# Mutating an antibody against ribosomal protein bS6

A glutamate sits on a strand of bS6, a small ribosomal subunit protein from Clostridia, offering a charged hydrogen-bond partner among valine, leucine and isoleucine side chains. Here an antibody Fv meets that mixed surface, and we follow it through a series of mutants.

Target sequence: MNKYESVIIVNPNIDEAGLKALEEKFTGLINENGKVESVENMGKKRLAYEIKKFKEGTYMLFNFEANPDSIKELERVYRITDDVIKFIVVRKED

Starting Fv: VH: QVQLVQSGAEVKKPGSSVKVSCKASGYTFGDYFIHWVRQAPGQGLEWMGIINAREDFLYYNQRFKGRVTITADESTSTAYMELSSLRSEDTAVYYCARSLSITSPFDYWGQGTLVTVSS VL: DIVMTQTPLSLSVTPGQPASISCRSSQSVEDKKGTNYLHWYLQKPGQSPQLLIYKASNRASGVPDRFSGSGSGTDFTLKISRVEAEDVGVYYCMQSFGAQATFGQGTKLEIK

Backbone model:
Amino acid sequence: MNKYESVIIVNPNIDEAGLKALEEKFTGLINENGKVESVENMGKKRLAYEIKKFKEGTYMLFNFEANPDSIKELERVYRITDDVIKFIVVRKED
Amino acid sequence: QVQLVQSGAEVKKPGSSVKVSCKASGYTFGDYFIHWVRQAPGQGLEWMGIINAREDFLYYNQRFKGRVTITADESTSTAYMELSSLRSEDTAVYYCARSLSITSPFDYWGQGTLVTVSS
Amino acid sequence: DIVMTQTPLSLSVTPGQPASISCRSSQSVEDKKGTNYLHWYLQKPGQSPQLLIYKASNRASGVPDRFSGSGSGTDFTLKISRVEAEDVGVYYCMQSFGAQATFGQGTKLEIK
């Protein structure tokens, strides 16, 4: 198991219930082959550049442990989730 | 022996732009993030933005309102910061710094680049 | 933006005496698992900043054990148990809770 950090940028126009549903969806997905350590709502921010015609986005940070083999599936699910406008997954060394 | 080596000092006129480079060595450039931080004379540290070339991640301090452009070239292991529409208050030492992750501390810093903006 | 406030802004210490620097954030920098994204840097005269303490209480590699950090949430402290001449410079706290880092104003430490 390796430690990871993931940021997703979410459609700024979804409501709190929608944001919570996304949190639960991705927490569940990560927990299938790992363990979520924390999830933080970092808030709505202006983007560095326009993404899918959005100038803002809601940032959500996941800290977790997972098997490296499961990261491709997490990224695939992020990519097909309409309200996720951008994502990254970063391996931590600690 | 991680190193971040920055380009040399610059003297600029108001209204112009400056581009500072930060060449990384001693590690795999795309595995880490590069931050830009400036320090006006006798003042504290001000964070400007973050980039990772491999992850295509880029995020700016909202204070700069589009005057800052940060880029990176993984093939040369070099990050760049460009500040446009320069004013005298942009006179500062500009640092690059490395972090492992978005929320990690800055473990290595470049030597700093003095940019002087004077008419 | 998360505002970081340091006190004092200047500190004059007799060699061998302790020093204490406070850093307060305008909102919590602690995640749900209890990790505090608060770090301390020392900028010696004419040098780049260098990492001293990360995640509130962990000493960076090569940092003497006379340096210690503590605190949680919004209230953090850097302590030097016995100040030495090489400790002079400006101390900064920094939060990295979100993608946008912010620094305290700095605390200048001088030797009497």

Nothing here is measured in a lab: every structure and outcome is a computed prediction. Binder residues carry HC (heavy chain) or LC (light chain), the rest belong to the target, and numbering is sequential along each chain.

At the start, that glutamate, E5, hydrogen-bonds with HC S101, HC T103 and the backbone of HC I102, all in CDR-H3. HC F33 and HC F57 rest against I88, while the light chain lies along E37, S38 and E40. Each mutant is built from and compared with the best design so far, called the reference.

## HC T103->H

The HC T103->H form of the binder is predicted to grip the target less tightly. The threonine in CDR-H3 hydrogen-bonds to E5, and with histidine there the model cannot place the binder reliably. A short hydroxyl side chain probably fits beside the carboxylate better than a ring does.

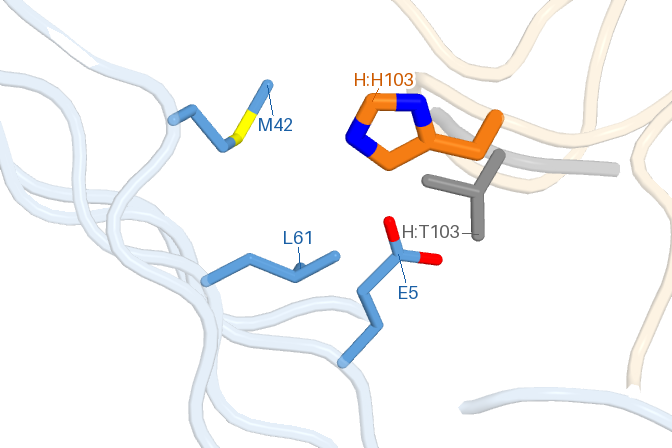
HC T103->H near E5, M42 and L61, with the old side chain gray, the new one orange and target residues blue. In every panel, a dashed line is a polar contact in that particular model; a bond that most other predictions lack is treated as absent in the text.

## LC K33->S

LC K33->S is predicted to bind more tightly, and this mutant becomes the reference. The lysine in CDR-L1 forms a salt bridge with E37, whereas serine keeps the contact without the charge pairing. LC K32 now also touches E37 and HC Q62 reaches K45, while HC I102 leaves V7 and I88. These mixed changes do not clearly explain the gain.

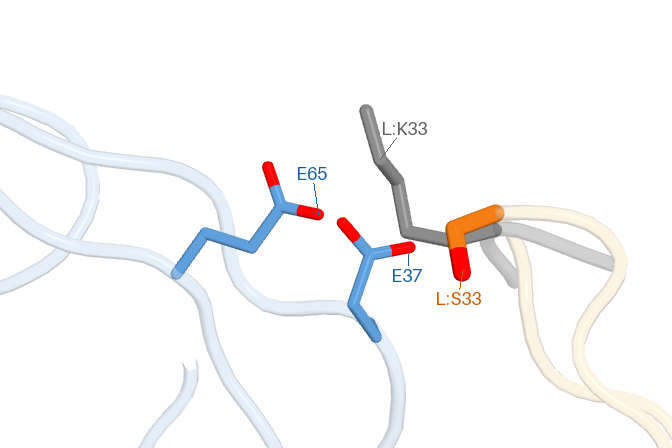
LC K33->S near E37 and E65, with the old binder laid onto the new pose.

## HC S101->N and LC F97->H

If the binder acquires HC S101->N and LC F97->H, the complex is expected to be far less stable. In the reference, HC S101 only grazes E5, V90 and K92, and LC F97 in CDR-L3 brushes S38, E40 and L61. The double mutant has no dependable structure, and neither mutation can be blamed alone.

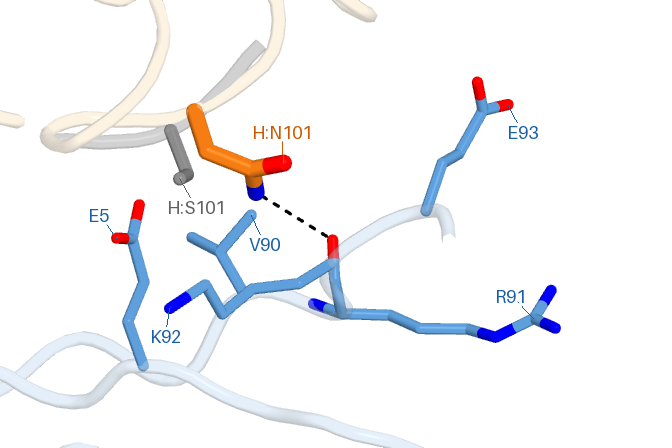
HC S101->N with target E5, V90, R91, K92 and E93.

## LC F97->L

Introduced into this binder, LC F97->L has little effect on predicted binding, so the reference stays. Leucine settles against E40, where phenylalanine makes only glancing contact. The aromatic ring seems dispensable here, at least when another hydrophobic side chain replaces it.

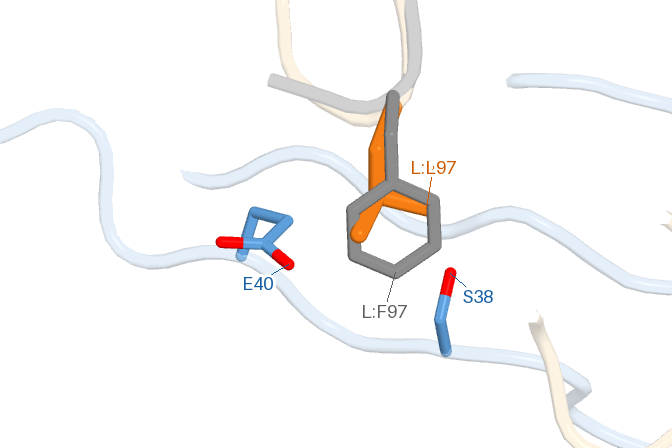
LC F97->L beside target S38 and E40.

## HC T103->Y and LC Y37->E

The bottom line on HC T103->Y with LC Y37->E is much poorer predicted binding. In the reference, HC T103 hydrogen-bonds to E5 and K92, and LC Y37 in CDR-L1 also bonds to K92. No convincing arrangement emerges for the mutant. Tyrosine may crowd E5, and glutamate adds negative charge near an acidic surface, but the two effects cannot be separated.

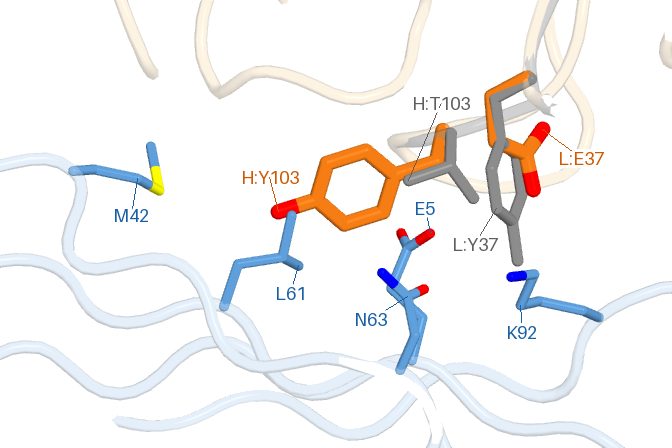
HC T103->Y and LC Y37->E laid onto the earlier design's pose, with target E5, M42, L61, N63 and K92.

## HC S101->Q

According to the model, HC S101->Q probably impairs recognition of the target severely. Serine sits lightly against E5, V90 and K92, while glutamine leaves the binder's placement uncertain. With only one mutation involved, this suggests that a residue can matter for its small size even when it touches little.

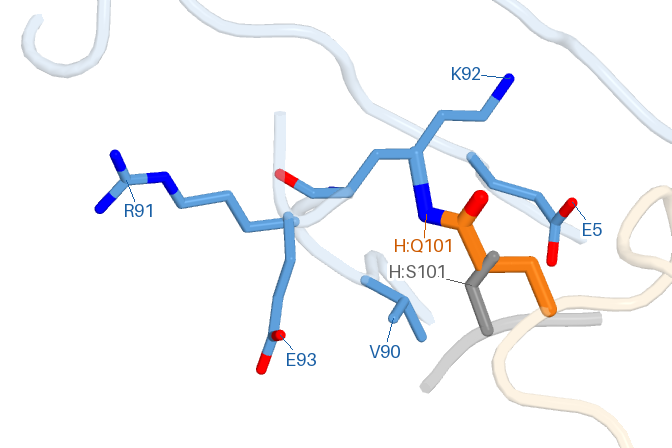
HC S101->Q with target E5, V90, R91, K92 and E93.

## HC L58->W

The HC L58->W mutant is expected to hold the target about as tightly as the reference, and is not kept. Leucine in CDR-H2 touches A48 in a target loop. Tryptophan covers both A48 and Y49, and LC S33 and LC T35 gain hydrogen bonds to K3. The extra contacts bring no evident advantage.

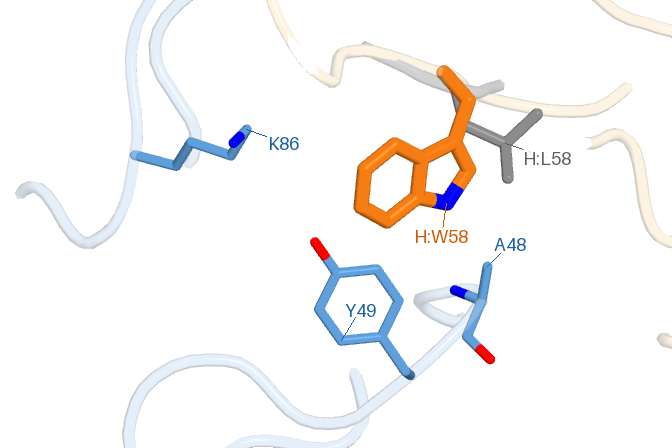
HC L58->W near target A48, Y49 and K86.

## HC F33->L and LC Y37->A

With HC F33->L and LC Y37->A, modelled binding is looser than in the reference. The CDR-H1 phenylalanine lies against V90, whereas leucine only skims I88. Alanine at LC 37 loses the hydrogen bond to K92 and finds no lasting partner. The binder also shifts, bringing HC E55 near the like-charged E75 and costing HC I102 its packing against E5. Either mutation could be responsible.

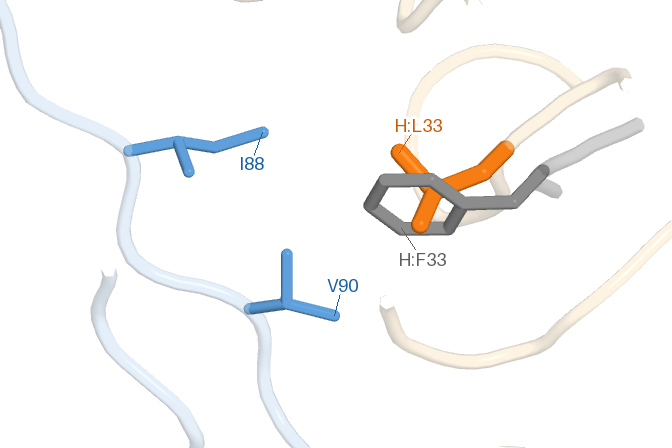
HC F33->L beside target I88 and V90.

## HC F33->V

Should the binder take on HC F33->V, the computed complex is far less stable. Phenylalanine contacts V90, and with valine the model settles on no clear binding mode. Hydrophobicity alone seems insufficient, perhaps because a short, branched side chain cannot fill the ring's space or support the neighboring loops.

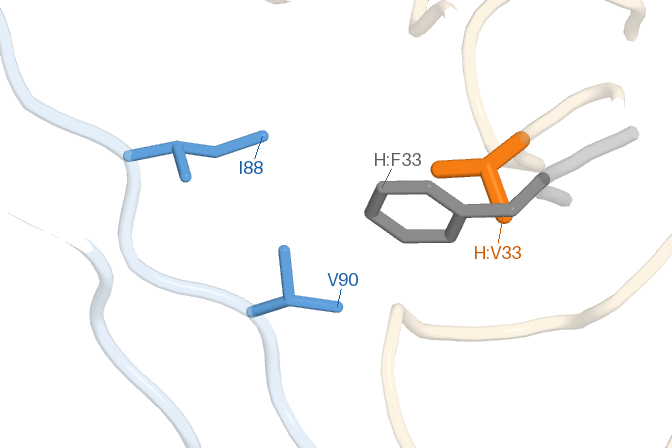
HC F33->V beside target I88 and V90.

## HC S101->H

Placed in this binder, HC S101->H sharply impairs predicted binding. Serine's light contact with E5, V90 and K92 gives way to a complex too uncertain to interpret. Histidine and glutamine differ in shape but are both larger than serine, which again points to size.

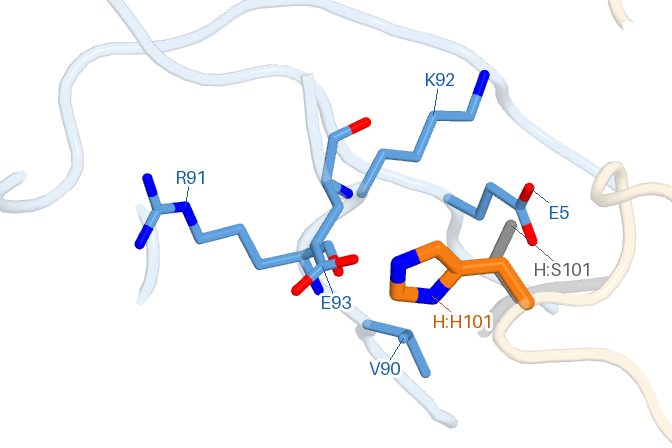
HC S101->H with target E5, V90, R91, K92 and E93.

## LC G98->K

The verdict on LC G98->K is greatly improved predicted binding, and it joins LC K33->S in the reference. Glycine in CDR-L3 hardly reaches E40, while lysine lies against it. A long, positive side chain plausibly suits this acidic stretch, although no salt bridge appears.

Other contacts change too. HC I102 meets L61, LC D31 hydrogen-bonds to N63, and HC Y59 bonds to the M42 backbone while losing contact with target Y59. The benefit may therefore be spread across the interface.

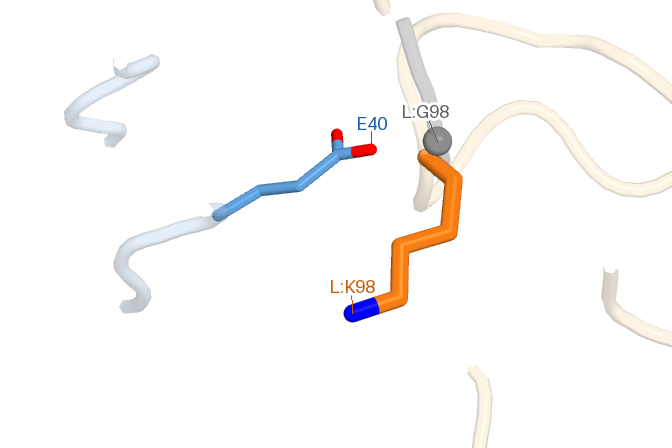
LC G98->K beside target E40.

## HC F57->L and LC Y37->L

In the model, HC F57->L with LC Y37->L probably enhances recognition, and both are carried forward. Leucine at HC 57, in CDR-H2, keeps the hydrophobic contacts with V7 and I88 but lets go of target Y59. Leucine at LC 37 gives up tyrosine's hydrogen bonds to N63 and K92 and makes no consistent contact.

Meanwhile, HC T103 picks up a hydrogen bond to N63, the HC L58 backbone bonds to target Y59, and HC S101 rests on K92. Bonds to Y49 and the M42 backbone disappear. The rearrangement may explain the gain, but the credit belongs to the pair.

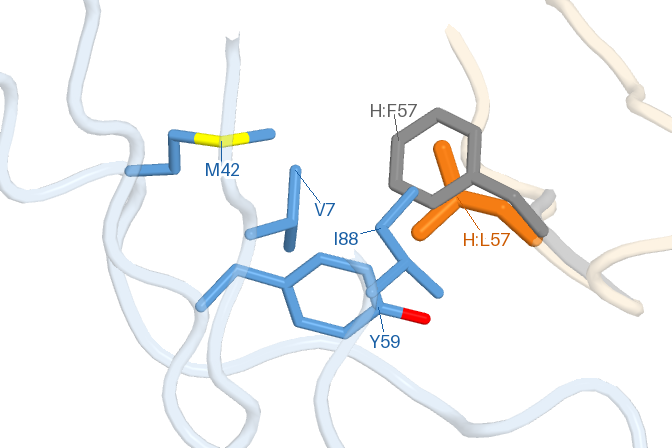
HC F57->L among target V7, M42, Y59 and I88.

## HC S101->R

The HC S101->R version is predicted to grip less tightly. Serine now touches K92, whereas arginine spreads over E5, V90 and K92 and hydrogen-bonds to the R91 backbone. However, HC L57 loses I88 and HC L100 loses K92. The larger residue seems to win its contacts at the expense of others.

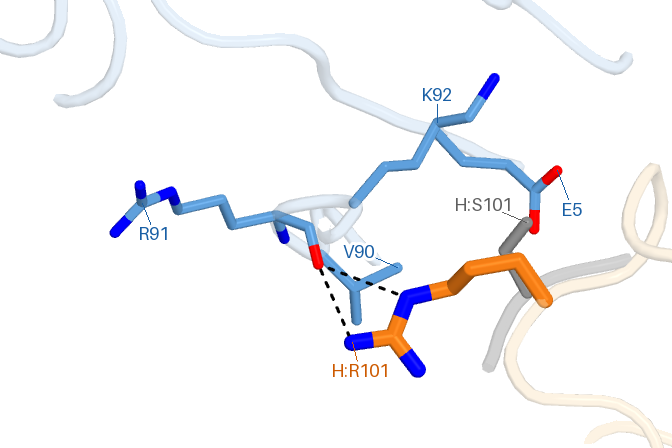
HC S101->R with target E5, V90, R91 and K92.

## HC I102->L

HC I102->L comes out far looser than the reference in predicted binding. Both residues bond to E5 through the backbone and touch E5 and L61, and leucine adds V7 and M42. The contacts do not explain the loss. Isoleucine branches closer to the backbone, which might help hold CDR-H3 in shape.

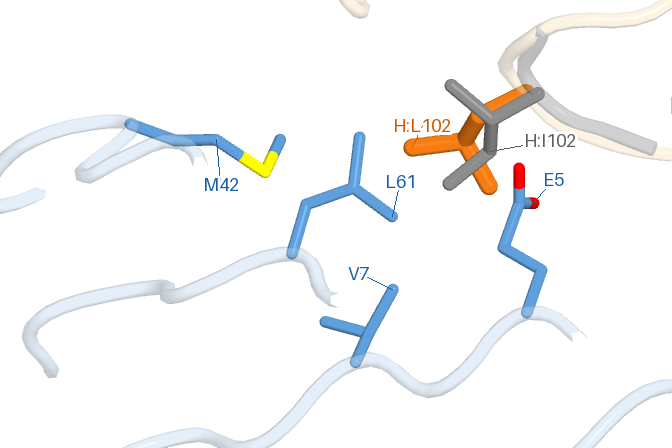
HC I102->L among target E5, V7, M42 and L61.

## HC D56->E

With HC D56->E, the complex is expected to be about as stable as before, and the reference is unchanged. Aspartate in CDR-H2 leans on Y49. The longer glutamate keeps that contact and adds a hydrogen bond to it, which may be worth little if water can serve the same groups.

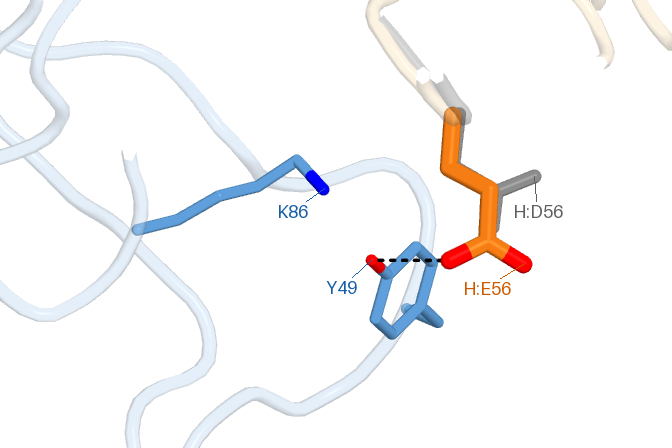
HC D56->E near target Y49 and K86.

## HC F33->N and LC A99->I

Introduced together, HC F33->N and LC A99->I greatly weaken predicted binding. In the reference, HC F33 grazes I88 and V90, while LC A99 in CDR-L3 touches M42 and bonds to E40 through its backbone. The mutant cannot be placed with confidence. Losing the ring could be the cause, as could added bulk beside M42, or both.

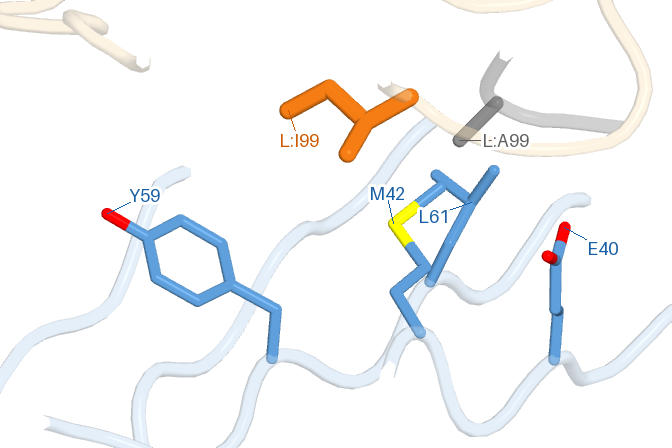
LC A99->I with target E40, M42, Y59 and L61.

## HC S101->K

The upshot of HC S101->K is much poorer computed binding. Lysine keeps serine's contact with K92 and adds E5 and V90, while HC L57 gains target Y59. Those additions do not account for the drop, but it fits the pattern of larger residues faring worse here, even with a charge opposite to that of E5.

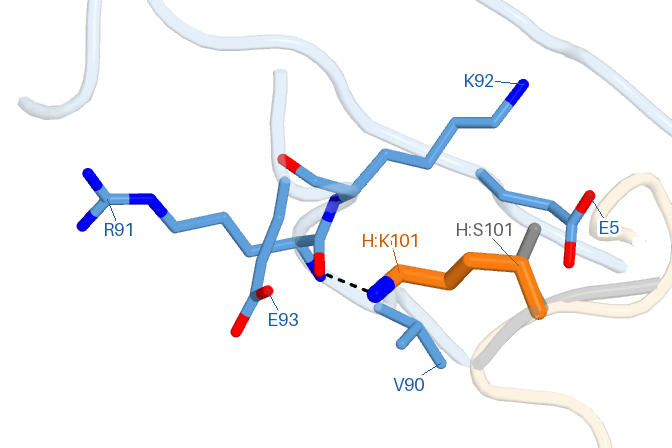
HC S101->K with target E5, V90, R91, K92 and E93.

## HC A53->K

By the model's estimate, HC A53->K probably leaves recognition intact, and it is not adopted. Neither residue at this CDR-H2 position engages the target steadily. HC L57 gains target Y59 and HC L58 loses A48, with no clear net effect.

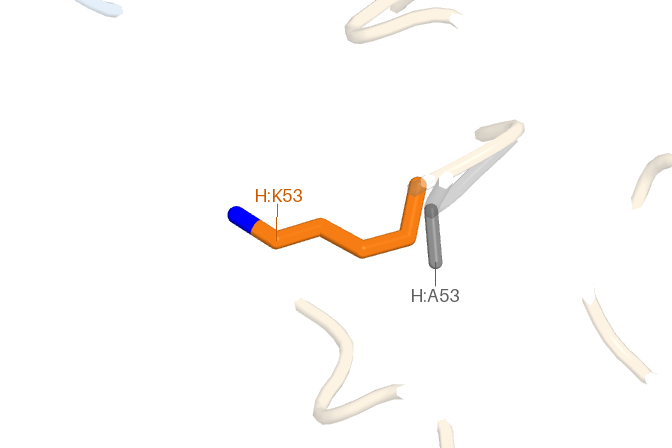
HC A53->K, with no target residue close enough to be drawn.

## The design with LC K33->S, LC Y37->L, LC G98->K and HC F57->L

The best design overall carries these four mutations. Its interface is modelled with confidence, and it is predicted to bind far better than the starting Fv.

Final Fv: VH: QVQLVQSGAEVKKPGSSVKVSCKASGYTFGDYFIHWVRQAPGQGLEWMGIINAREDLLYYNQRFKGRVTITADESTSTAYMELSSLRSEDTAVYYCARSLSITSPFDYWGQGTLVTVSS VL: DIVMTQTPLSLSVTPGQPASISCRSSQSVEDKSGTNLLHWYLQKPGQSPQLLIYKASNRASGVPDRFSGSGSGTDFTLKISRVEAEDVGVYYCMQSFKAQATFGQGTKLEIK

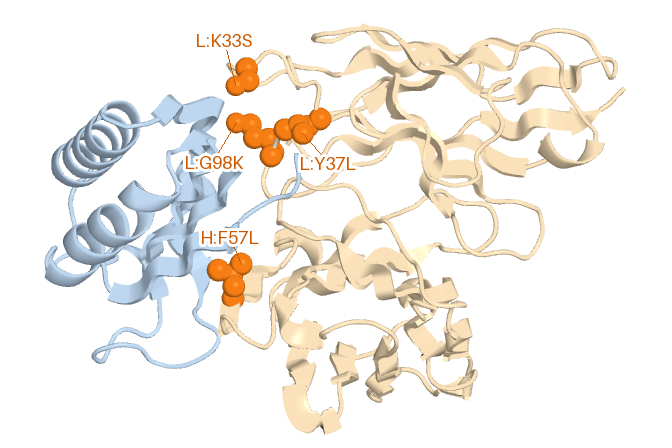
The whole final complex, with the target pale blue, the binder pale orange and side chains that differ from the start as orange spheres.

## What bS6 wants from a binder

The predictions favor a closely fitted CDR-H3 over E5. That means a small serine at HC 101, isoleucine at HC 102 against E5 and L61, and threonine at HC 103 to hydrogen-bond with E5, N63 and K92. The backbones of the last two also bond to E5.

Around that center, they favor hydrophobic cover for V7, I88 and V90, with phenylalanine at HC 33 and leucine at HC 57, the latter tested only alongside leucine at LC 37. Along the acidic strand, serine at LC 33 suits E37 and lysine at LC 98 suits E40, so the value of a positive charge depends on its position. HC 53, HC 56, HC 58 and LC 97 each tolerate the one change tried alone, without gaining from it.

The predictions argue against enlarging HC S101, putting a ring at HC 103, shrinking HC F33 or treating leucine as equivalent to isoleucine at HC 102. They also caution against chasing contacts for their own sake, since several mutants touch more of the target yet are predicted to bind no better, or much worse.